# Nanobody substitutions against a Burkholderiaceae PF12512 family protein

Target sequence (possibly one domain of the protein): MPDISIEQLEAAINIWRNRKPSPEGSDQAPALCAEARALADVYGTMIFKRLVTVDTATFNEVQTAAYAAATPERYA

Starting nanobody (VHH, 121 residues): QVQLQESGGGLVQPGGSLRLSCAASGRLSLTDSASWFRQAPGKEREFVAVAIWLADKTFYADSVQGRFTVSRDDAKNTVYLQMNSLKPEDTAVYYCAILRVLSSGRFGDYWGQGTQVTVSS

Folding the sequences together gives this model.
Amino acid sequence: MPDISIEQLEAAINIWRNRKPSPEGSDQAPALCAEARALADVYGTMIFKRLVTVDTATFNEVQTAAYAAATPERYA
Amino acid sequence: QVQLQESGGGLVQPGGSLRLSCAASGRLSLTDSASWFRQAPGKEREFVAVAIWLADKTFYADSVQGRFTVSRDDAKNTVYLQMNSLKPEDTAVYYCAILRVLSSGRFGDYWGQGTQVTVSS
């Protein structure tokens, strides 16, 4: 599926945050794991440009792998 | 559902500084994005800044780059806009906004009522 929604991207980021969480209650800013960071870069661009979907064909290798590993097994 | 209240506006001379606050009544999360817009009389509302905390990125309009800084205090559930080296061109009503991704895959926009900033000698 070439297009995903920003909600799907946020969910994938949250999956990685739960797998590799940053320390809670710290004075330091939360640190995202490499997979969450890669997806968050796409997410940040979408928020800035007010985009509601993105074509996964535009993902780099890290983004593609990170999203695939976070998506549900089932699909159309 | 987030209710926002801006404060900290006022009258200031050119070159002065102000810090605007945006207090949220609902809990803000890391995935919420905070932005500031401004609107001068007779003009369209214009982007000032956005902080995208999940991405650890902040963007500024060219006209304010290097003079304005967005920050937040998670314990106080409050977003700030530090405005330095103010110019008469910065005179406007400043609005805080929260952008939240909804379960429908669309954006939820939550806006404050605005705070007036006037830069005049």

The site on the target includes a helical stretch from Ile6 to Arg17, another from Ala40 to Phe48, and loop residues Ala29, Pro30, Leu32, Arg50, Leu51 and Val52. All three of the binder's CDR loops reach it. Numbering runs sequentially along each chain, with no antibody scheme.

Every structure and change in binding here is computed, not measured. Each variant is made from, and compared with, the best design so far, called the working design.

## Phenylalanine 59 to aspartate, aspartate 109 to leucine

In the binder, Phe59 (CDR2) rests on target Phe48, and Asp109 (CDR3) forms a salt bridge with target Arg50. Replacing both is predicted to impair binding severely. No reliable pose emerges. Leucine cannot form the salt bridge, though either substitution could be responsible.

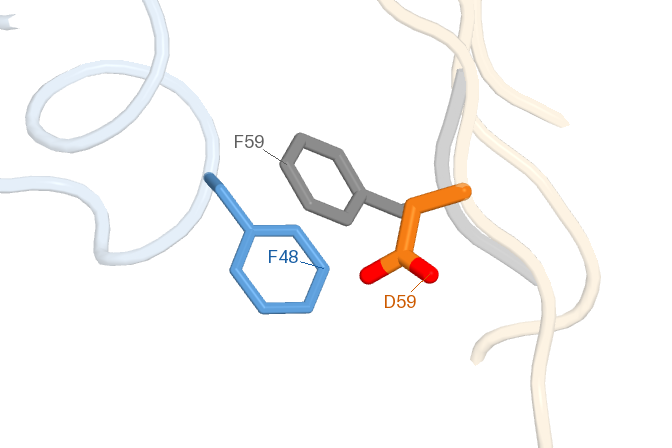
Phenylalanine 59 to aspartate near target Phe48, overlaid on the earlier pose, with the old side chain gray, the new orange and the target blue. Dashes in these pictures mark polar contacts in a single prediction; the text goes by what most predictions agree on, which may be fewer bonds.

## Phenylalanine 59 to glutamate, serine 104 to arginine

Binder Phe59 changes again, now alongside Ser104, which grazes target Glu7. Predicted binding stays about level, and the working design stands. Glu59 still lies against target Phe48, and Arg104 makes a backbone hydrogen bond with Glu7. The ring at 59 appears dispensable, unless a gain at 104 masks its loss.

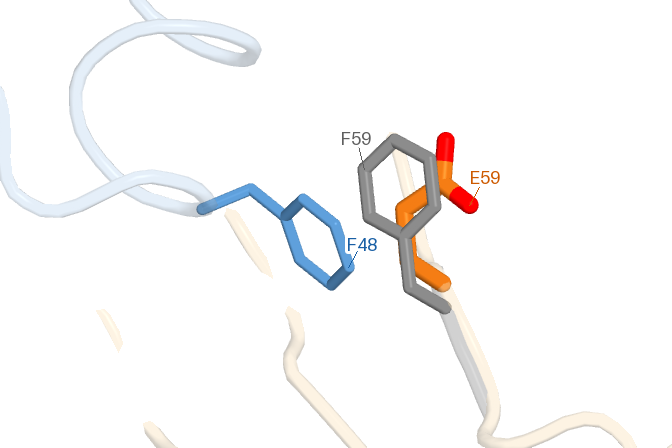
Phenylalanine 59 to glutamate, beside target Phe48.

## Threonine 31 to phenylalanine

Binder Thr31, in CDR1, packs against and hydrogen-bonds to target Glu10, and makes a backbone hydrogen bond with Tyr43. The substitution is predicted to improve binding, and this becomes the working design.

Phe31 gives up the Glu10 hydrogen bond but keeps the backbone one, and its ring spreads across target Glu10, Ile13, Asn14 and Tyr43. Nearby, binder Ile52 trades target Tyr43 for Phe48. The broader buried surface probably outweighs the lost polar contact.

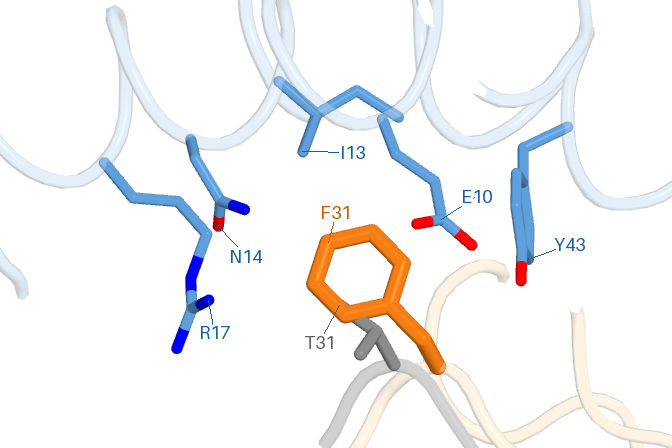
Threonine 31 to phenylalanine, among target Glu10, Ile13, Asn14 and Tyr43.

## Serine 33 to methionine, tryptophan 53 to histidine

Binder Ser33 only just reaches target Ile47, and Trp53 skims target Pro30. Together the substitutions are predicted to improve binding greatly, and both are carried forward.

Met33 packs against target Ile47 and Phe48, and His53 against Ala29. Binder Ile52 and Phe107 release Ile47, and Phe59 releases Phe48. A flexible, nonpolar methionine plausibly covers this hydrophobic patch better than serine, but its share cannot be separated from the histidine's.

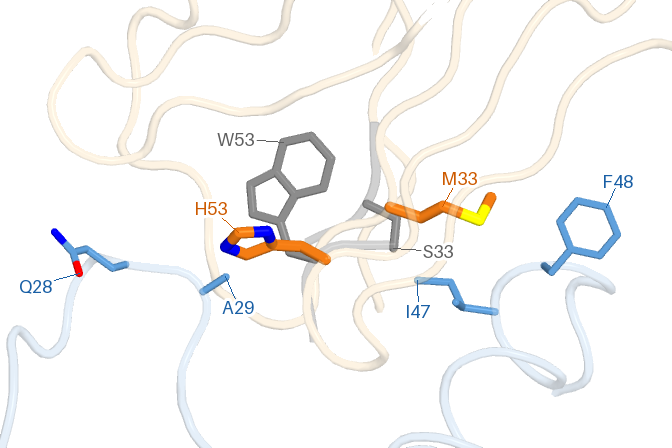
Serine 33 to methionine and tryptophan 53 to histidine, with target Ala29, Ile47 and Phe48.

## Leucine 99 to tyrosine, serine 104 to tyrosine

Binder Leu99 sits against target Ile47 and Arg50, while Ser104 is at the fringe by Glu7. The pair is predicted to impair binding sharply and is dropped. Tyr99 keeps the same partners and Tyr104 stays peripheral, but binder Phe107 loses target Leu51. A larger ring at 99 may crowd it, although the contacts hardly explain so large a loss.

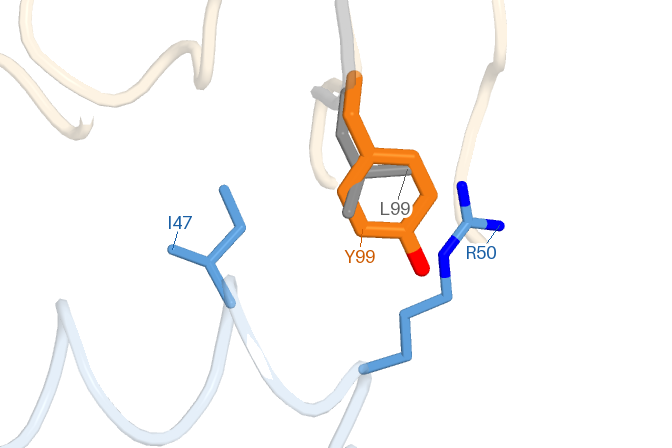
Leucine 99 to tyrosine, against target Ile47 and Arg50.

## Leucine 54 to phenylalanine, valine 101 to arginine

Binder Leu54 nestles among target Ile13, Leu32, Ala40 and Tyr43, and Val101 touches target Ile6 and Glu7. A large impairment of binding is predicted, so neither substitution is kept. The complex cannot be modelled reliably. Both new side chains are bigger, and either might overfill its space.

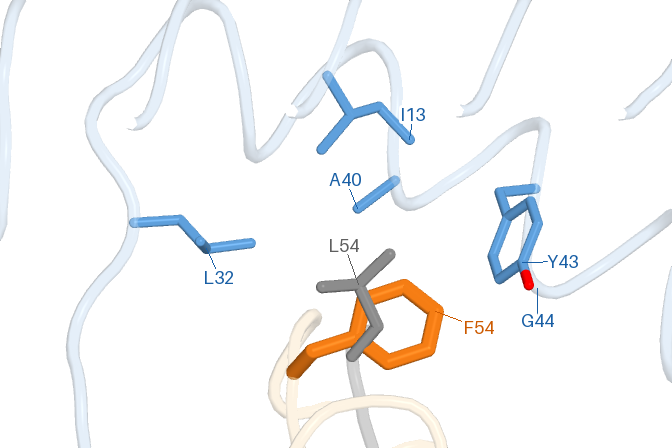
Leucine 54 to phenylalanine, among target Ile13, Leu32, Ala40 and Tyr43.

## Isoleucine 52 to valine, phenylalanine 107 to leucine

Binder Ile52 covers target Gly44 and Phe48, while Phe107 contacts target Ile6, Arg50, Leu51 and Val52. Shrinking both is predicted to impair binding heavily, and the variant is discarded. Its placement is uncertain, perhaps because nonpolar packing thins in separate places at once.

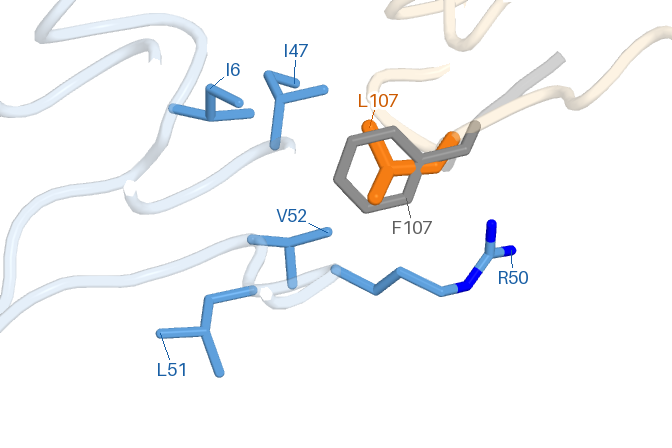
Phenylalanine 107 to leucine, with target Ile6, Arg50, Leu51 and Val52.

## Leucine 99 to phenylalanine, phenylalanine 107 to arginine

These CDR3 residues both lean on target Arg50, with Leu99 also on Ile47 and Phe107 on Ile6, Leu51 and Val52. The variant is predicted to impair binding markedly and is set aside. No dependable pose results. Arginine would bring positive charge beside Arg50, and a ring at 99 may again be too bulky.

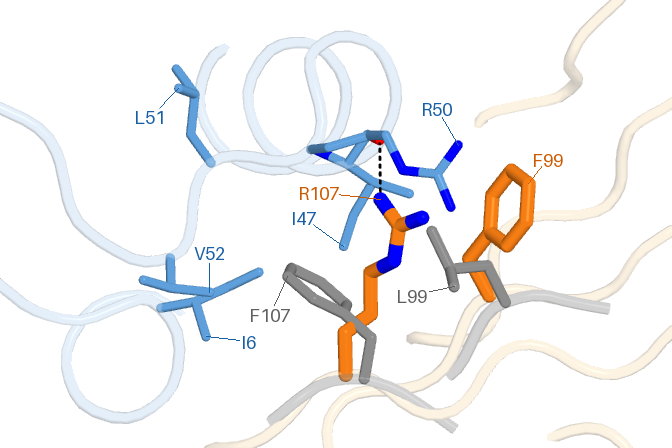
Leucine 99 to phenylalanine and phenylalanine 107 to arginine, around target Ile6, Ile47 and Arg50.

## Serine 103 to asparagine, phenylalanine 107 to tyrosine

Binder Ser103 brushes target Glu7, and Phe107 lies between target Ile6 and the Arg50 loop. Binding is predicted to be essentially unchanged, so the working design remains. Asn103 stays marginal. Tyr107 retains the ring's contacts, adds target Ile47 and hydrogen-bonds to the Leu51 backbone. The new bond may only repay the cost of taking a hydroxyl out of water.

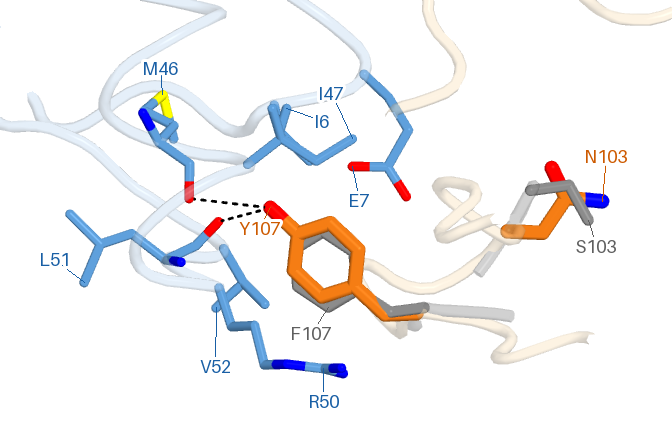
Serine 103 to asparagine and phenylalanine 107 to tyrosine, near target Glu7, Ile47 and Leu51.

## Leucine 54 to isoleucine, serine 103 to histidine

Binder Leu54 meets target Ile13, Leu32, Ala40 and Tyr43, whereas Ser103 has little contact with Glu7. This combination is predicted to improve binding and becomes the working design.

Ile54 keeps those partners except Leu32, and His103 remains at the edge. The contacts do not explain the gain. Isoleucine's branching may fit better, but neither substitution is tested alone.

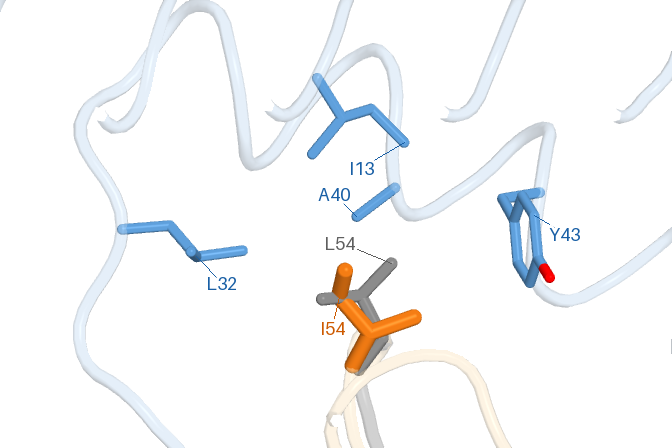
Leucine 54 to isoleucine, with target Ile13, Leu32, Ala40 and Tyr43.

## Methionine 33 to alanine, histidine 53 to tryptophan

Binder Met33 covers target Ile47 and Phe48, and His53 now rests on Pro30. The prediction is that binding is badly impaired, and both residues stay as they were. There is no trustworthy pose. A small residue at 33 with tryptophan at 53 roughly undoes the earlier gain, which supports the Met33 and His53 pair without showing which matters more.

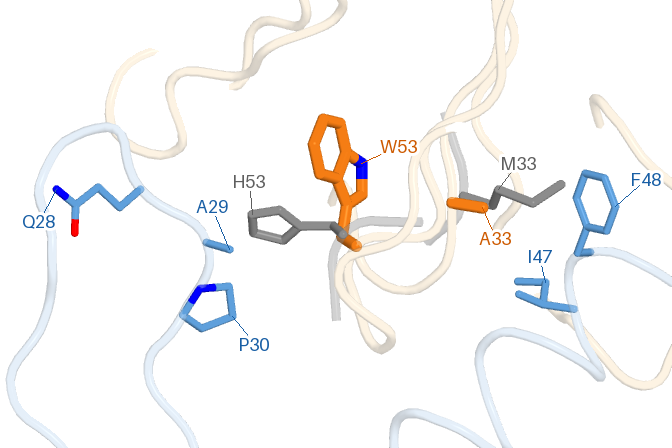
Methionine 33 to alanine and histidine 53 to tryptophan, overlaid on the earlier pose near target Pro30, Ile47 and Phe48.

## Phenylalanine 31 to isoleucine, leucine 102 to phenylalanine

Binder Phe31 spans target Glu10, Ile13, Asn14 and Tyr43, while Leu102 scarcely meets Glu7. These substitutions are predicted to impair binding severely and are not retained. The pose is unreliable. Isoleucine, branched like the original threonine, probably cannot match the ring's reach, though Phe102 may contribute.

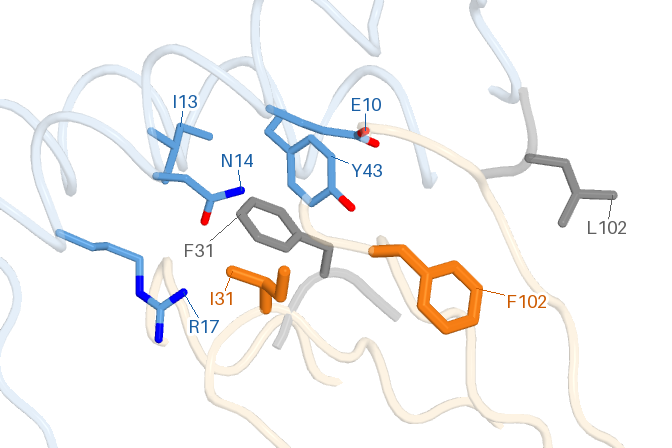
Phenylalanine 31 to isoleucine and leucine 102 to phenylalanine, with target Glu10, Ile13, Asn14 and Tyr43.

## Phenylalanine 107 to leucine

Binder Phe107, in contact with target Ile6, Arg50, Leu51 and Val52, now changes alone. Leucine is predicted to impair binding, so phenylalanine stays. Leu107 holds Arg50 and Val52 but loses Ile6 and Leu51. Being hydrophobic seems insufficient here: the ring's size likely lets it bridge helix and loop.

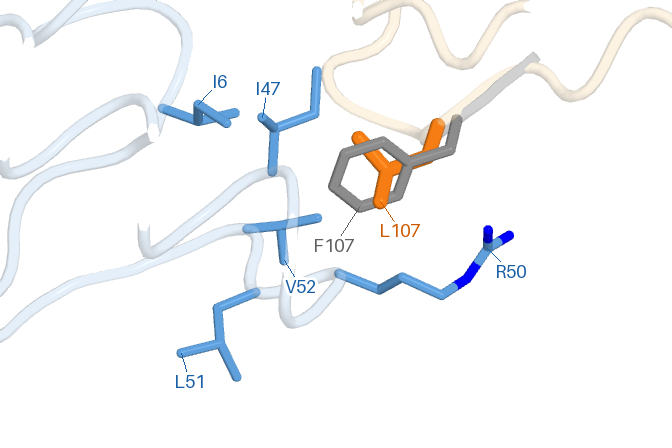
Phenylalanine 107 to leucine, with target Ile6, Arg50, Leu51 and Val52.

## Methionine 33 to tryptophan, leucine 102 to asparagine

Binder Met33 lies over target Ile47 and Phe48, and Leu102 is on the rim by Glu7. Binding is predicted to be greatly impaired, and the variant is dropped. It yields no credible pose. Rigid tryptophan may not fit where methionine can bend, or Asn102 may disturb CDR3.

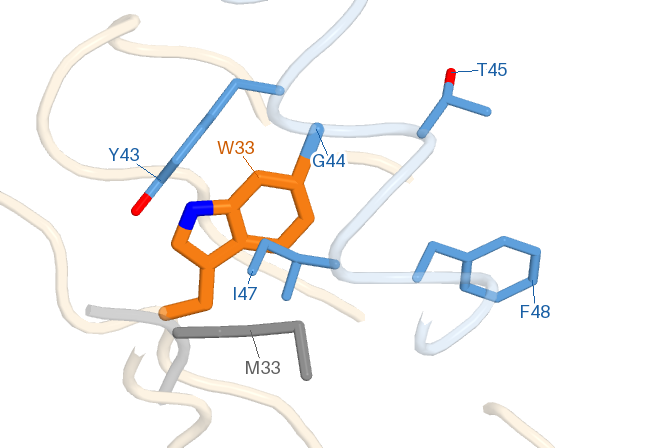
Methionine 33 to tryptophan, near target Ile47 and Phe48.

## Phenylalanine 107 to tyrosine, aspartate 109 to proline

Binder Phe107 packs against target Ile6 and the Arg50 loop, and Asp109 pairs with Arg50 itself. The substitutions are predicted to impair binding drastically, and neither is kept. The binder has no clear placement. Since Tyr107 is tolerated in an earlier variant, proline is the likelier cause: it removes the salt bridge and constrains the backbone.

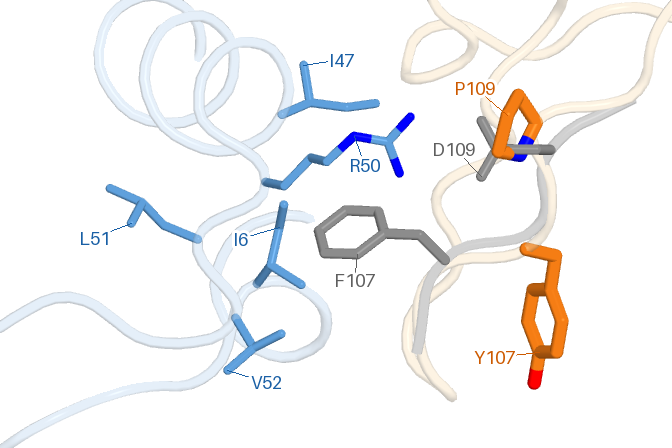
Phenylalanine 107 to tyrosine and aspartate 109 to proline, overlaid on the earlier pose by target Ile6, Arg50 and Leu51.

## Valine 50 to arginine, isoleucine 54 to phenylalanine

Binder Val50 touches target Phe48, and Ile54 touches Ile13, Ala40 and Tyr43. This variant is predicted to impair binding by a wide margin and is discarded.

The new arginine still meets target Phe48, but Phe54 loses Ile13 and binder Ile52 loses Phe48. Binder Lys57 gains a salt bridge with target Asp41, and binder Ala55 gains contacts with Arg37 and Ala40. CDR2 seems to shift, with these additions failing to offset poorer hydrophobic packing.

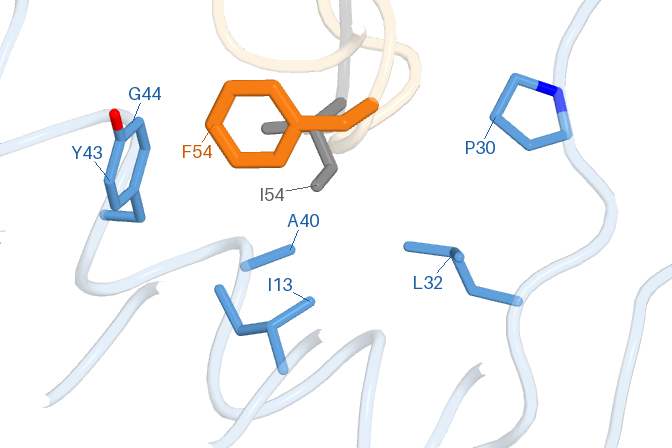
Isoleucine 54 to phenylalanine, with target Ile13, Ala40 and Tyr43.

## Leucine 99 to asparagine, phenylalanine 107 to asparagine

Between them, binder Leu99 and Phe107 cover target Ile6, Ile47, Arg50, Leu51 and Val52. Predicted binding is strongly impaired, leaving the working design unchanged. No convincing pose is found. Small polar amides are probably poor partners for this largely nonpolar surface.

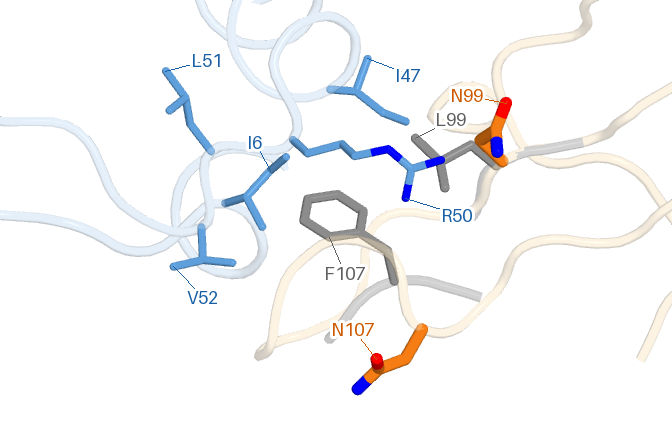
Leucine 99 to asparagine and phenylalanine 107 to asparagine, overlaid on the earlier pose near target Ile6, Ile47 and Arg50.

## The final design

The best design overall carries threonine 31 to phenylalanine, serine 33 to methionine, tryptophan 53 to histidine, leucine 54 to isoleucine and serine 103 to histidine. It is predicted to bind far better than the starting nanobody, with a confidently modelled interface.

Final sequence: QVQLQESGGGLVQPGGSLRLSCAASGRLSLFDMASWFRQAPGKEREFVAVAIHIADKTFYADSVQGRFTVSRDDAKNTVYLQMNSLKPEDTAVYYCAILRVLHSGRFGDYWGQGTQVTVSS

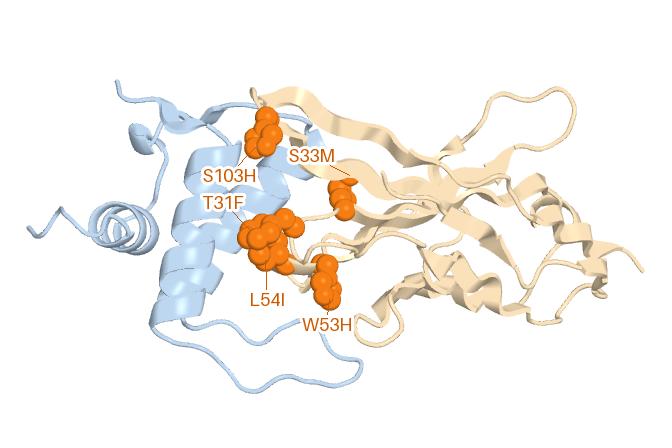
The final complex, with the target pale blue, the binder pale orange and the substituted side chains as orange spheres.

## What this target wants from a binder

The predictions favor well-fitted nonpolar packing. The clearest evidence, from single substitutions, supports aromatic rings at binder position 31, over target Glu10, Ile13, Asn14 and Tyr43, and at 107, between target Ile6 and the Arg50 loop. Phenylalanine serves at both, and tyrosine appears acceptable at 107.

Paired substitutions give less certain guidance. They favor flexible Met33 over target Ile47 and Phe48, together with His53 by Pro30. They also favor medium aliphatic side chains at 54, facing target Ile13, Ala40 and Tyr43, and at 99, facing Ile47 and Arg50. Binder Asp109 is worth keeping for its salt bridge to Arg50, as are the nonpolar Val50, Ile52 and Val101. Positions 59 and 103 seem more permissive.

The predictions argue against rings at 54 or 99, very small or very bulky residues at 33, and smaller or charged residues at 107. Added hydrogen bonds or salt bridges show no sign of compensating for lost packing.